Nanobody substitutions against a DUF4325 domain-containing protein

The target is a DUF4325 domain-containing protein from Pseudomonadota.

Target sequence: MNSQQPKDKQLSVADDFSPFPAGRFHDDGEFNGTRFREDFLVPALQALEPAGHLIVTFEGVAGLGSSFLDEAFGGLVRVDGYSKERLDECLEISAGADHELDDFVELALRYIQRAAEG

Starting nanobody (the binder), numbered sequentially: QVQLVESGGGSVQAGGSLRLSCAASGSTFSIYIMGWYRQAPGKQRELVAAINTGGITHYADFVKGRFTISRDNAKNTVYLQMNSLKPEDTAVYYCKAFDQEYDDEGLDADYWGQGTQVTVSS

In silico complex, binder last:
């Protein structure tokens, strides 16, 4: 008998955090990359069931700064000690139907890669 | 690198209006998301309004209907029109540019202006 459960968690930057996240640290404003990582990303990753995925969607976001993406996603490696290999297994970043945001997905992935290289 | 200079701050009575300007120089202005932030003494800086490269705007809940952000890419300037000002709006207002490009040279920093004081008296 083959039995599977929904294992994936969804996190919407626009709906769960802010449609205009910005800045790297708390002094940059309320919706900064450190807060997103610490209060949303890390807890969601830690709560994953085995073989589950965290799906982070940018759909509905009106703007994304490179400093936000670097601190939120690159910080997973630099600060919280995730390996790129583990993140490749359990983290998916999506623009949803908003293809204009595909470049920000790629930028987030580049910051993870840069953090893993350093 | 972009340099940001705010102007237009000052003192006004409650109910009054001010228009803040932020002139940008250096890098290509049109590629930045622009924002206005404010900071009252003893508080964290908070977003007031932001505008993306295509002109789509976002406002903090406390300012809806009273403030308008706009940009003029030909003049490399972002504006904040502030109407119906309240004493609670008293703060230093900062302009911020958000870089949206990867910088292989390692300086993925946001750019802040020096700030302009807005004081609203009752």
């Amino acid at each position: 008998m083959n039995s599977q459960q929904p294992k994936d968690k969804q996190l919407s930057v626009a709906d769960d955090f802010s449609p205009f996240p910005a800045g790297r640290f708390h002094d940059d404003g309320e919706f900064n990359g450190t807060r997103f990582r610490e209060d949303f990303l890390v807890p969601a990753l830690q709560a994953l069931e085995p073989a589950g995925h965290l799906i982070v969607t940018f759909e509905g976001v009106a703007g994304l700064g490179s400093s936000f993406l670097d601190e939120a996603f690159g910080g997973l490696v630099r600060v919280d000690g995730y390996s790129k290999e583990r993140l490749d297994e359990c983290l998916e970043i999506s623009a949803g139907a908003d293809h204009e945001l595909d470049d920000f997905v790629e930028l987030a992935l580049r910051y993870i890669q840069r953090a893993a290289e350093g | 690198q972009v340099q940001l200079v705010e102007s237009g701050g000052g003192s006004v009575q409650a109910g009054g209006s001010l228009r803040l300007s932020c002139a940008a120089s250096g890098s290509t202005f049109s590629i930045y998301i622009m924002g206005w932030y404010r900071q009252a003494p003893g508080k964290q800086r908070e977003l007031v309004a932001a505008i993306n490269t295509g002109g789509i705007t976002h406002y903090a809940d406390f300012v809806k209907g009273r403030f308008t952000i706009s940009r003029d890419n030909a003049k490399n300037t972002v504006y904040l029109q502030m109407n119906s000002l309240k004493p609670e709006d008293t703060a230093v207002y900062y302009c911020k540019a958000f870089d949206q490009e990867y910088d292989d040279e390692g300086l993925d920093a946001d750019y802040w202006g020096q700030g302009t004081q807005v004081t609203v008296s009752s």

All structures and effects on binding are a computer model's plausible estimates, and none has been measured.

1. Binder F98, in CDR3, rests against target A22. What does F98Y do? Result: The substitution is predicted to be neutral, and the starting design stays. Tyrosine keeps A22 and also reaches target G65, but that contact apparently adds little.

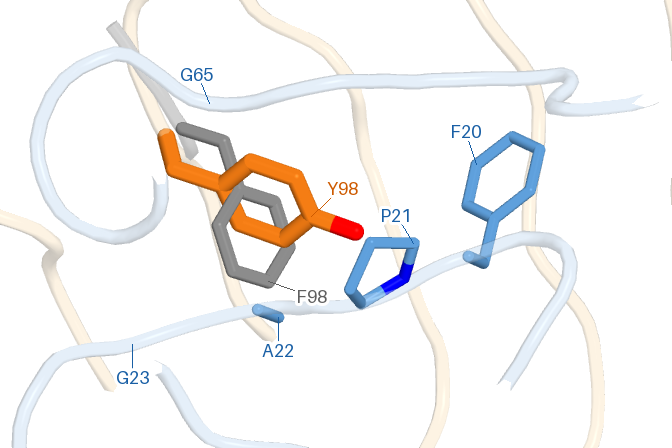
F98Y near target A22 and G65, with the old side chain gray, the new one orange and target residues blue. Throughout, dashed lines are the polar contacts of just the one model drawn; only those that persist from model to model count as bonds in the text.

2. Binder Q100, also in CDR3, lies against target F104. How does Q100L fare? Result: It is predicted to be deleterious and is dropped. Leucine still touches F104, so the contacts leave the loss unexplained, though glutamine's polar amide may matter.

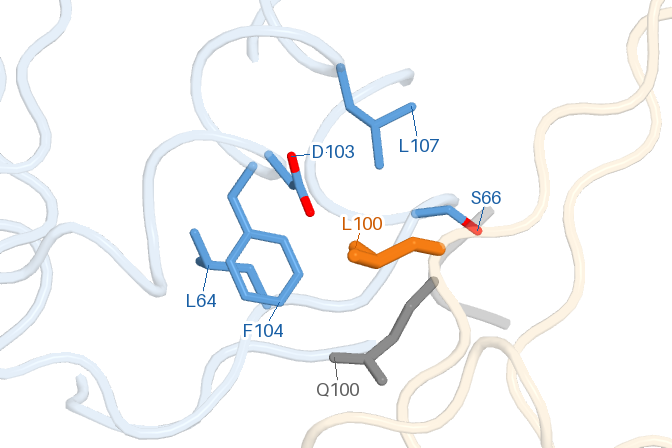
Q100L near target L64, S66 and F104.

3. Binder I33 in CDR1 contacts target F20, G63 and L64, H58 in CDR2 contacts P19 and F20, and Q100 meets F104. What follows from combining I33V, H58D and Q100E? Result: This mutant is predicted to be strongly deleterious and is discarded. The model finds no reliable binding position. Two new negative charges beside nonpolar surfaces could be costly, but no single substitution can be blamed.

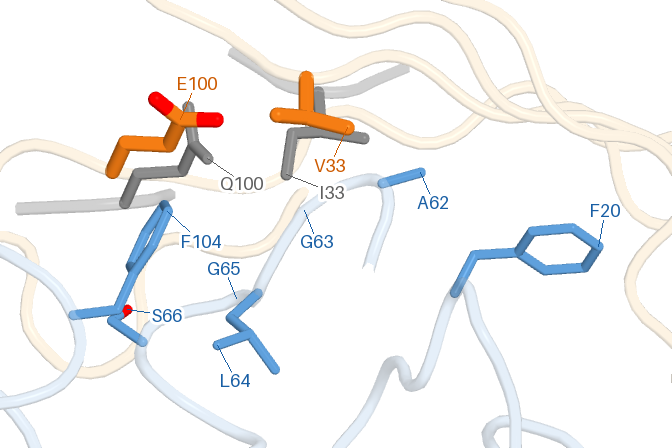
Q100E and I33V near target F20, G63, L64 and F104.

4. What about I33V alone, which removes one carbon from the binder side chain touching target F20, G63 and L64? Result: Predicted to be strongly beneficial, this becomes the best design so far. Valine retains only F20, but the binder's framework gains contacts: Y37 meets target G29, and the L47 backbone hydrogen-bonds to target E30. Binder E46 also approaches the like-charged E30. The smaller side chain may let the nanobody settle more snugly.

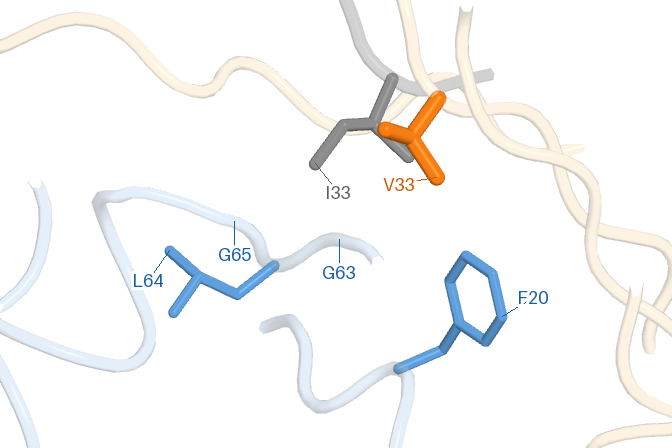
I33V near target F20, G63 and L64.

5. Binder Y102, in CDR3, lies against the target's helical residues L107, R110, Y111 and R114. What is the effect of Y102I? Result: The change is predicted to be deleterious and is not kept. Isoleucine shifts to target D103, F104 and L107. Binder D104 gains a salt bridge to target R110, but binder D99 loses its hydrogen bonds to target S66. A broad aromatic ring probably covers this helix better than a short, branched chain.

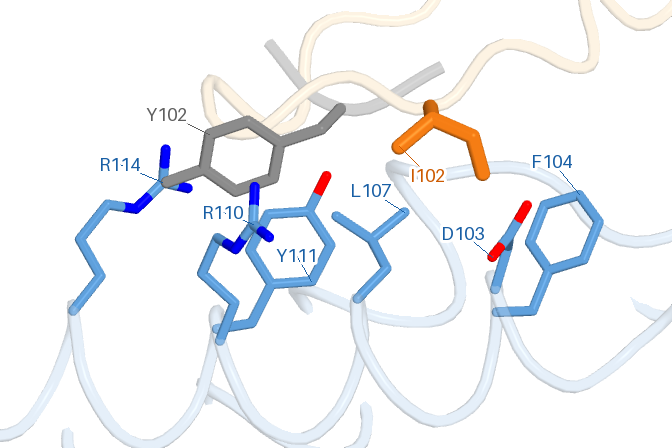
Y102I near target L107, R110, Y111 and R114.

6. Besides Y102 on that helix, the binder has G106 grazing target R114, and D110 hydrogen-bonding to target S67 and the G23 backbone. How do Y102N, G106D and D110P fare together? Result: They are predicted to be strongly deleterious and are dropped, with no dependable complex modelled. Losing the ring, losing the hydrogen bonds or stiffening CDR3 could each contribute.

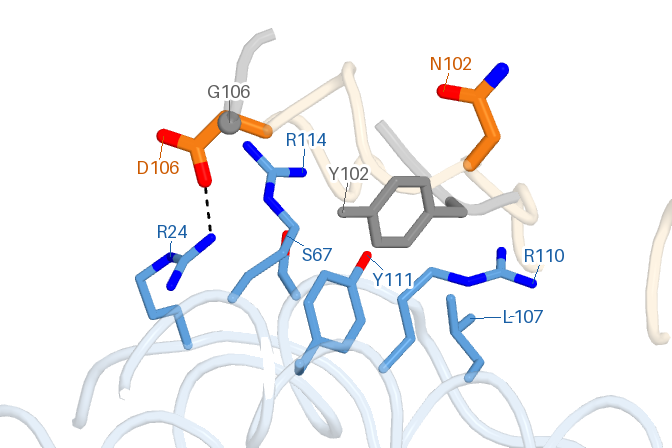
Y102N and G106D near target R24, L107, Y111 and R114.

7. Binder N52, in CDR2, touches target F20 and hydrogen-bonds to the backbone of A62. What happens with N52D? Result: The swap is predicted to be strongly deleterious, so asparagine stays. The model cannot place this mutant with confidence. Aspartate is similar in shape, but it is charged and lacks the amide's hydrogen-bond donor, which A62 may need.

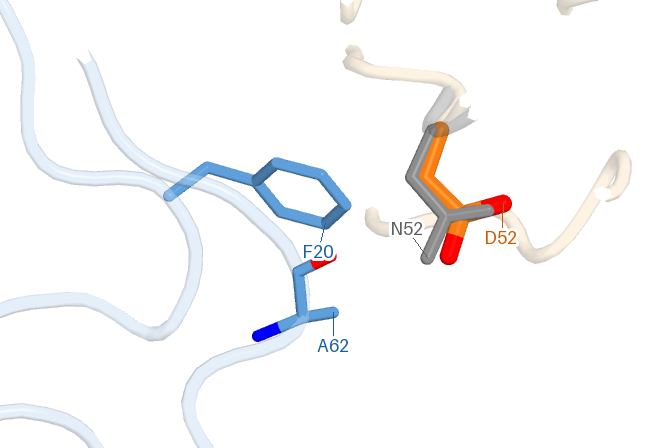
N52D laid onto the earlier design's pose, near target F20 and A62.

8. In the best design so far, binder Q100 touches target F104 and hydrogen-bonds to the L64 backbone. What does Q100M do? Result: Methionine is predicted to be strongly deleterious and is rejected. It contacts target D103 and F104, but the hydrogen bond disappears, as do the framework contacts with target G29 and E30. Together with Q100L, this suggests that nonpolar packing cannot replace the amide.

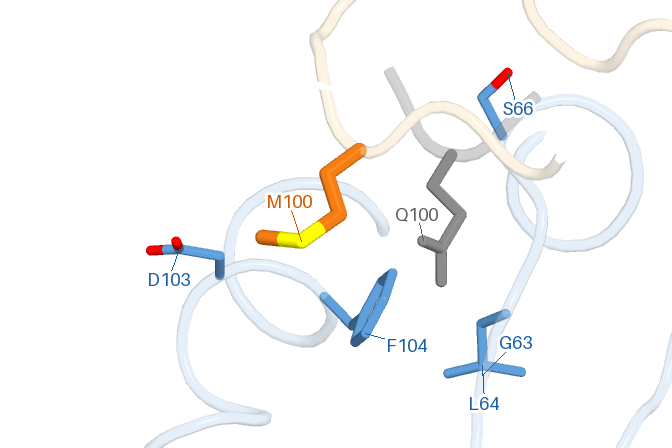
Q100M near target L64, D103 and F104.

9. Binder D108, in CDR3, now only brushes target R24 and S67. How does D108I fare? Result: This substitution is predicted to be strongly deleterious and is dropped. No convincing complex emerges. Such faint contacts do not explain the loss, although aspartate may support the loop's shape or suit the nearby arginine.

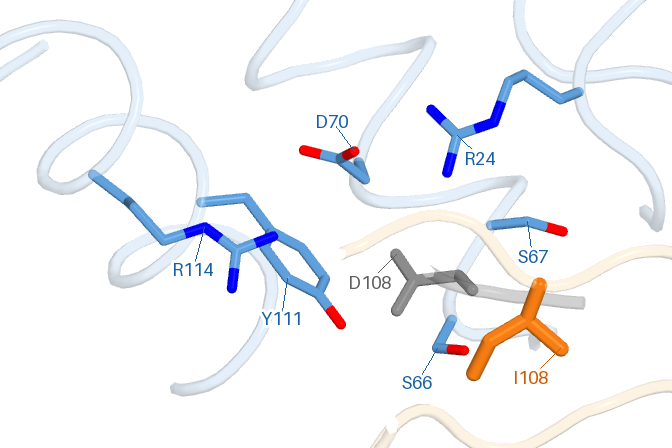
D108I near target R24, S67 and R114.

10. With V33 in place, binder F98 contacts target F20, A22 and L64. What does F98Y do in this setting? Result: It is predicted to be beneficial and joins the best design so far. Tyrosine keeps those contacts, adds G63 and G65, and hydrogen-bonds to the F20 backbone. Elsewhere, the binder D108 backbone gains a bond to target R24, while binder R45 loses its bond to target E30 and Q100 eases off F104. The same substitution was neutral in mutant 1, so I33V probably positions the ring where its hydroxyl is useful.

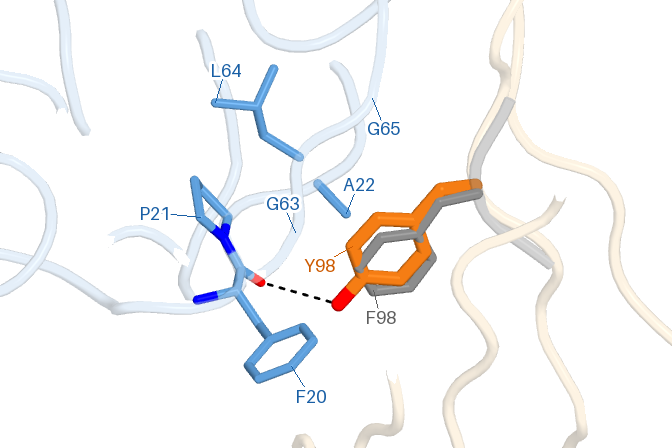
F98Y near target F20, A22, G63, L64 and G65.

11. Binder V33 touches target F20 and G63, N52 touches F20 and bonds to A62, and D99 in CDR3 hydrogen-bonds to S66 through backbone and side chain. What comes of V33I, N52Y and D99H? Result: The trio is predicted to be strongly deleterious and is discarded. I33 merely grazes L64, Y52 touches F20, A62 and G63 without the hydrogen bond, and H99 keeps only the backbone bonds. Binder Y37, L47 and A50 also lose contacts. Added bulk may unseat the nanobody, but the individual effects are unresolved.

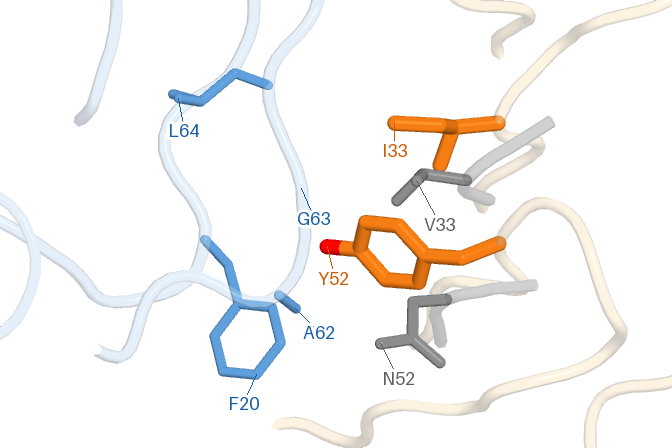
N52Y and V33I near target F20, A62, G63 and L64.

12. Binder D99 bonds to target S66, Y102 covers the target helix, and G106 skims R24 and R114. What do D99G, Y102K and G106L do together? Result: The mutant is predicted to be strongly deleterious and is set aside. G99 preserves the backbone bonds, K102 finds no lasting contact, and L106 only brushes S66. Binder backbone bonds to target R24 and R114 vanish. Lysine plausibly suits the arginine-bearing helix poorly, though it is not tested alone.

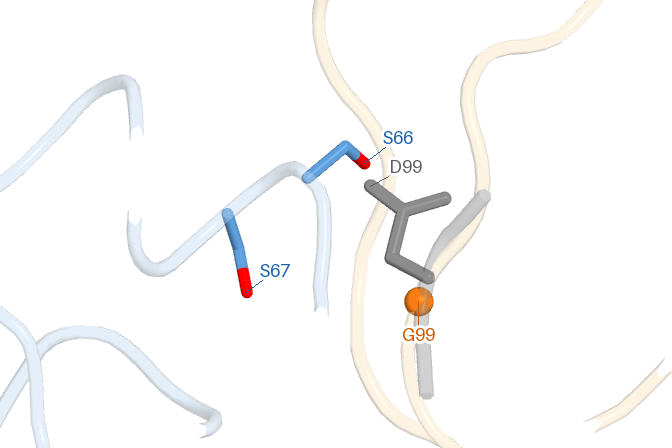
D99G near target S66 and S67.

13. Three binder residues make only light contact: I56 with target F20 and A62, Q100 with L64, G65, S66 and F104, and A109 with S67. How do I56V, Q100E and A109N fare? Result: Predicted to be strongly deleterious, they are dropped. The model offers no trustworthy placement. Q100E also appears in mutant 3, which makes it a suspect without isolating it.

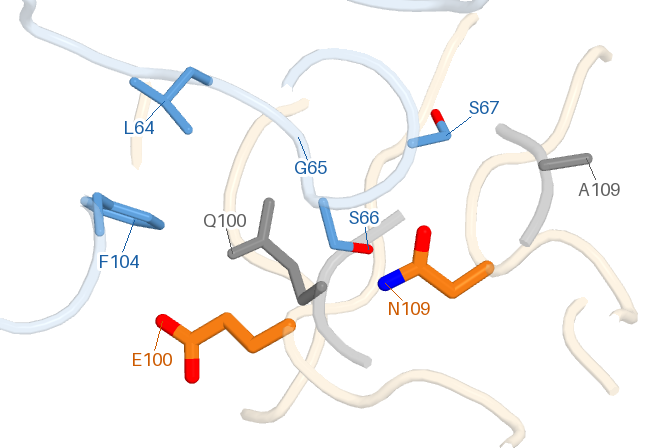
A109N and Q100E laid onto the earlier design's pose, near target L64, S66, S67 and F104.

14. Binder N52 rests on target F20 and A62 and bonds to the A62 backbone. What is the effect of N52S? Result: Serine is predicted to be strongly deleterious and is not adopted. The binding position again becomes uncertain. Serine can donate a hydrogen bond but may be too short, so this site seems to need both asparagine's reach and its amide.

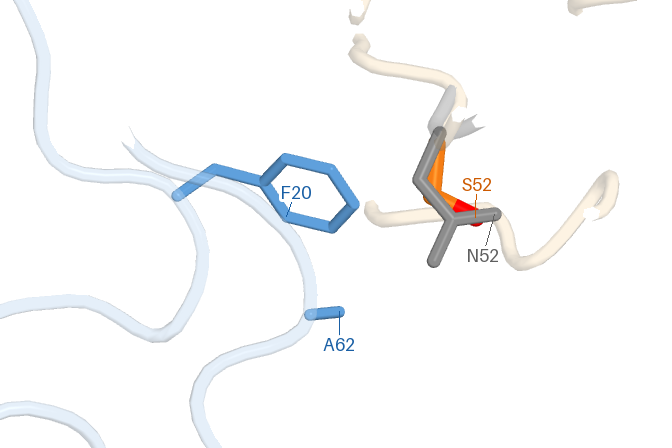
N52S laid onto the earlier design's pose, near target F20 and A62.

15. Binder G54 in CDR2 has no regular target contact, H58 lies on target P19 and F20, and A109 grazes S67. What follows from G54D, H58Y and A109G? Result: The combination is predicted to be beneficial, and all three enter the best design so far. Y58 keeps P19 and F20, G109 still grazes S67, and binder Q100 regains target F104. D54 lands near the like-charged target E100. Tyrosine's larger ring may cover the proline and phenylalanine better, but the credit cannot be divided.

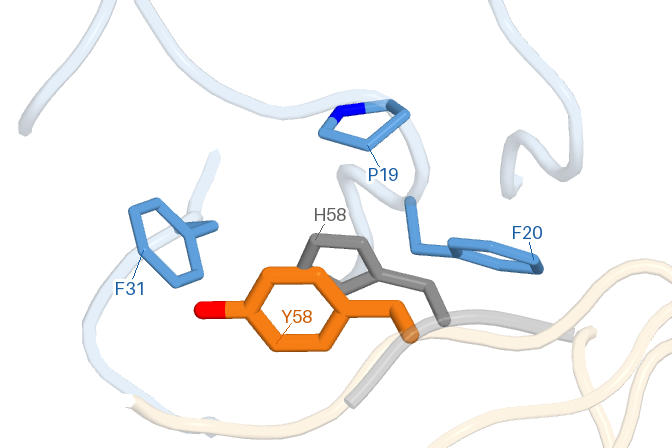
H58Y near target P19, F20 and F31.

16. Binder Y98 bonds to the target F20 backbone and touches F20, A22 and G63 through G65. Binder D104 brushes target R110 and R114, and G106 brushes R24 and R114. What happens with Y98R, D104W and G106Y? Result: These are predicted to be strongly deleterious and are discarded, with no well-defined complex. Replacing the closely surrounded ring with a charge is a plausible cause, as is crowding from the two new aromatic residues.

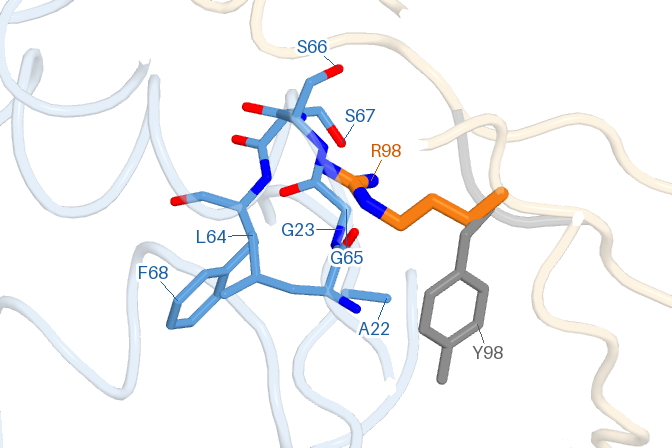
Y98R laid onto the earlier design's pose, near target A22, L64, G65 and S66.

17. Binder G106 makes only glancing contact with target R24 and R114. What does G106F do? Result: It is predicted to be deleterious, so glycine stays. The ring hardly reaches R114. Binder D108 gains a salt bridge to target R24, but binder E101 loses its backbone bond to target S66, and Y102 loses target R110. Glycine's flexibility may help CDR3 fit.

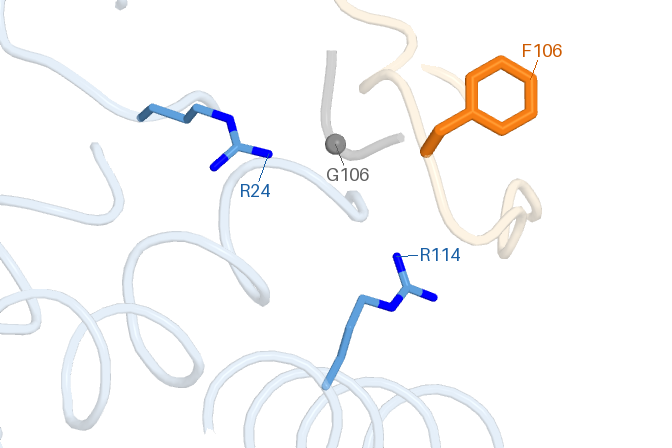
G106F near target R24 and R114.

The best design overall is mutant 15, which carries I33V, G54D, H58Y, F98Y and A109G. It is predicted to bind much better than the starting nanobody, with a confidently modelled interface.

Final sequence: QVQLVESGGGSVQAGGSLRLSCAASGSTFSIYVMGWYRQAPGKQRELVAAINTDGITYYADFVKGRFTISRDNAKNTVYLQMNSLKPEDTAVYYCKAYDQEYDDEGLDGDYWGQGTQVTVSS

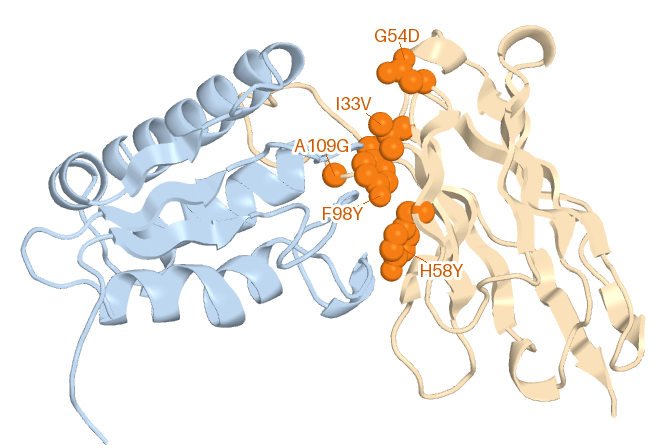
The final complex, with the target pale blue, the binder pale orange and side chains that differ from the start as orange spheres.

What does this target want from a binder? Around target F20 and the loop from A62 to G65, the predictions favor a compact valine at binder position 33, asparagine at 52 and, alongside that valine, tyrosine at 98. Tyrosine at 58 fits against target P19 and F20, though its benefit is seen only in combination. Along CDR3, they favor backbone hydrogen bonds from position 99 to target S66, glutamine at 100 between target L64 and F104, and tyrosine at 102 across the helix from L107 to R114. Framework residues Y37, L47 and W112 extend the interface over target D28 to F31.

The predictions argue against nonpolar replacements for binder Q100, aspartate or serine at 52, and isoleucine at 102. They also disfavor phenylalanine at 106 and isoleucine at 108, where the lightly touching glycine and aspartate are better kept.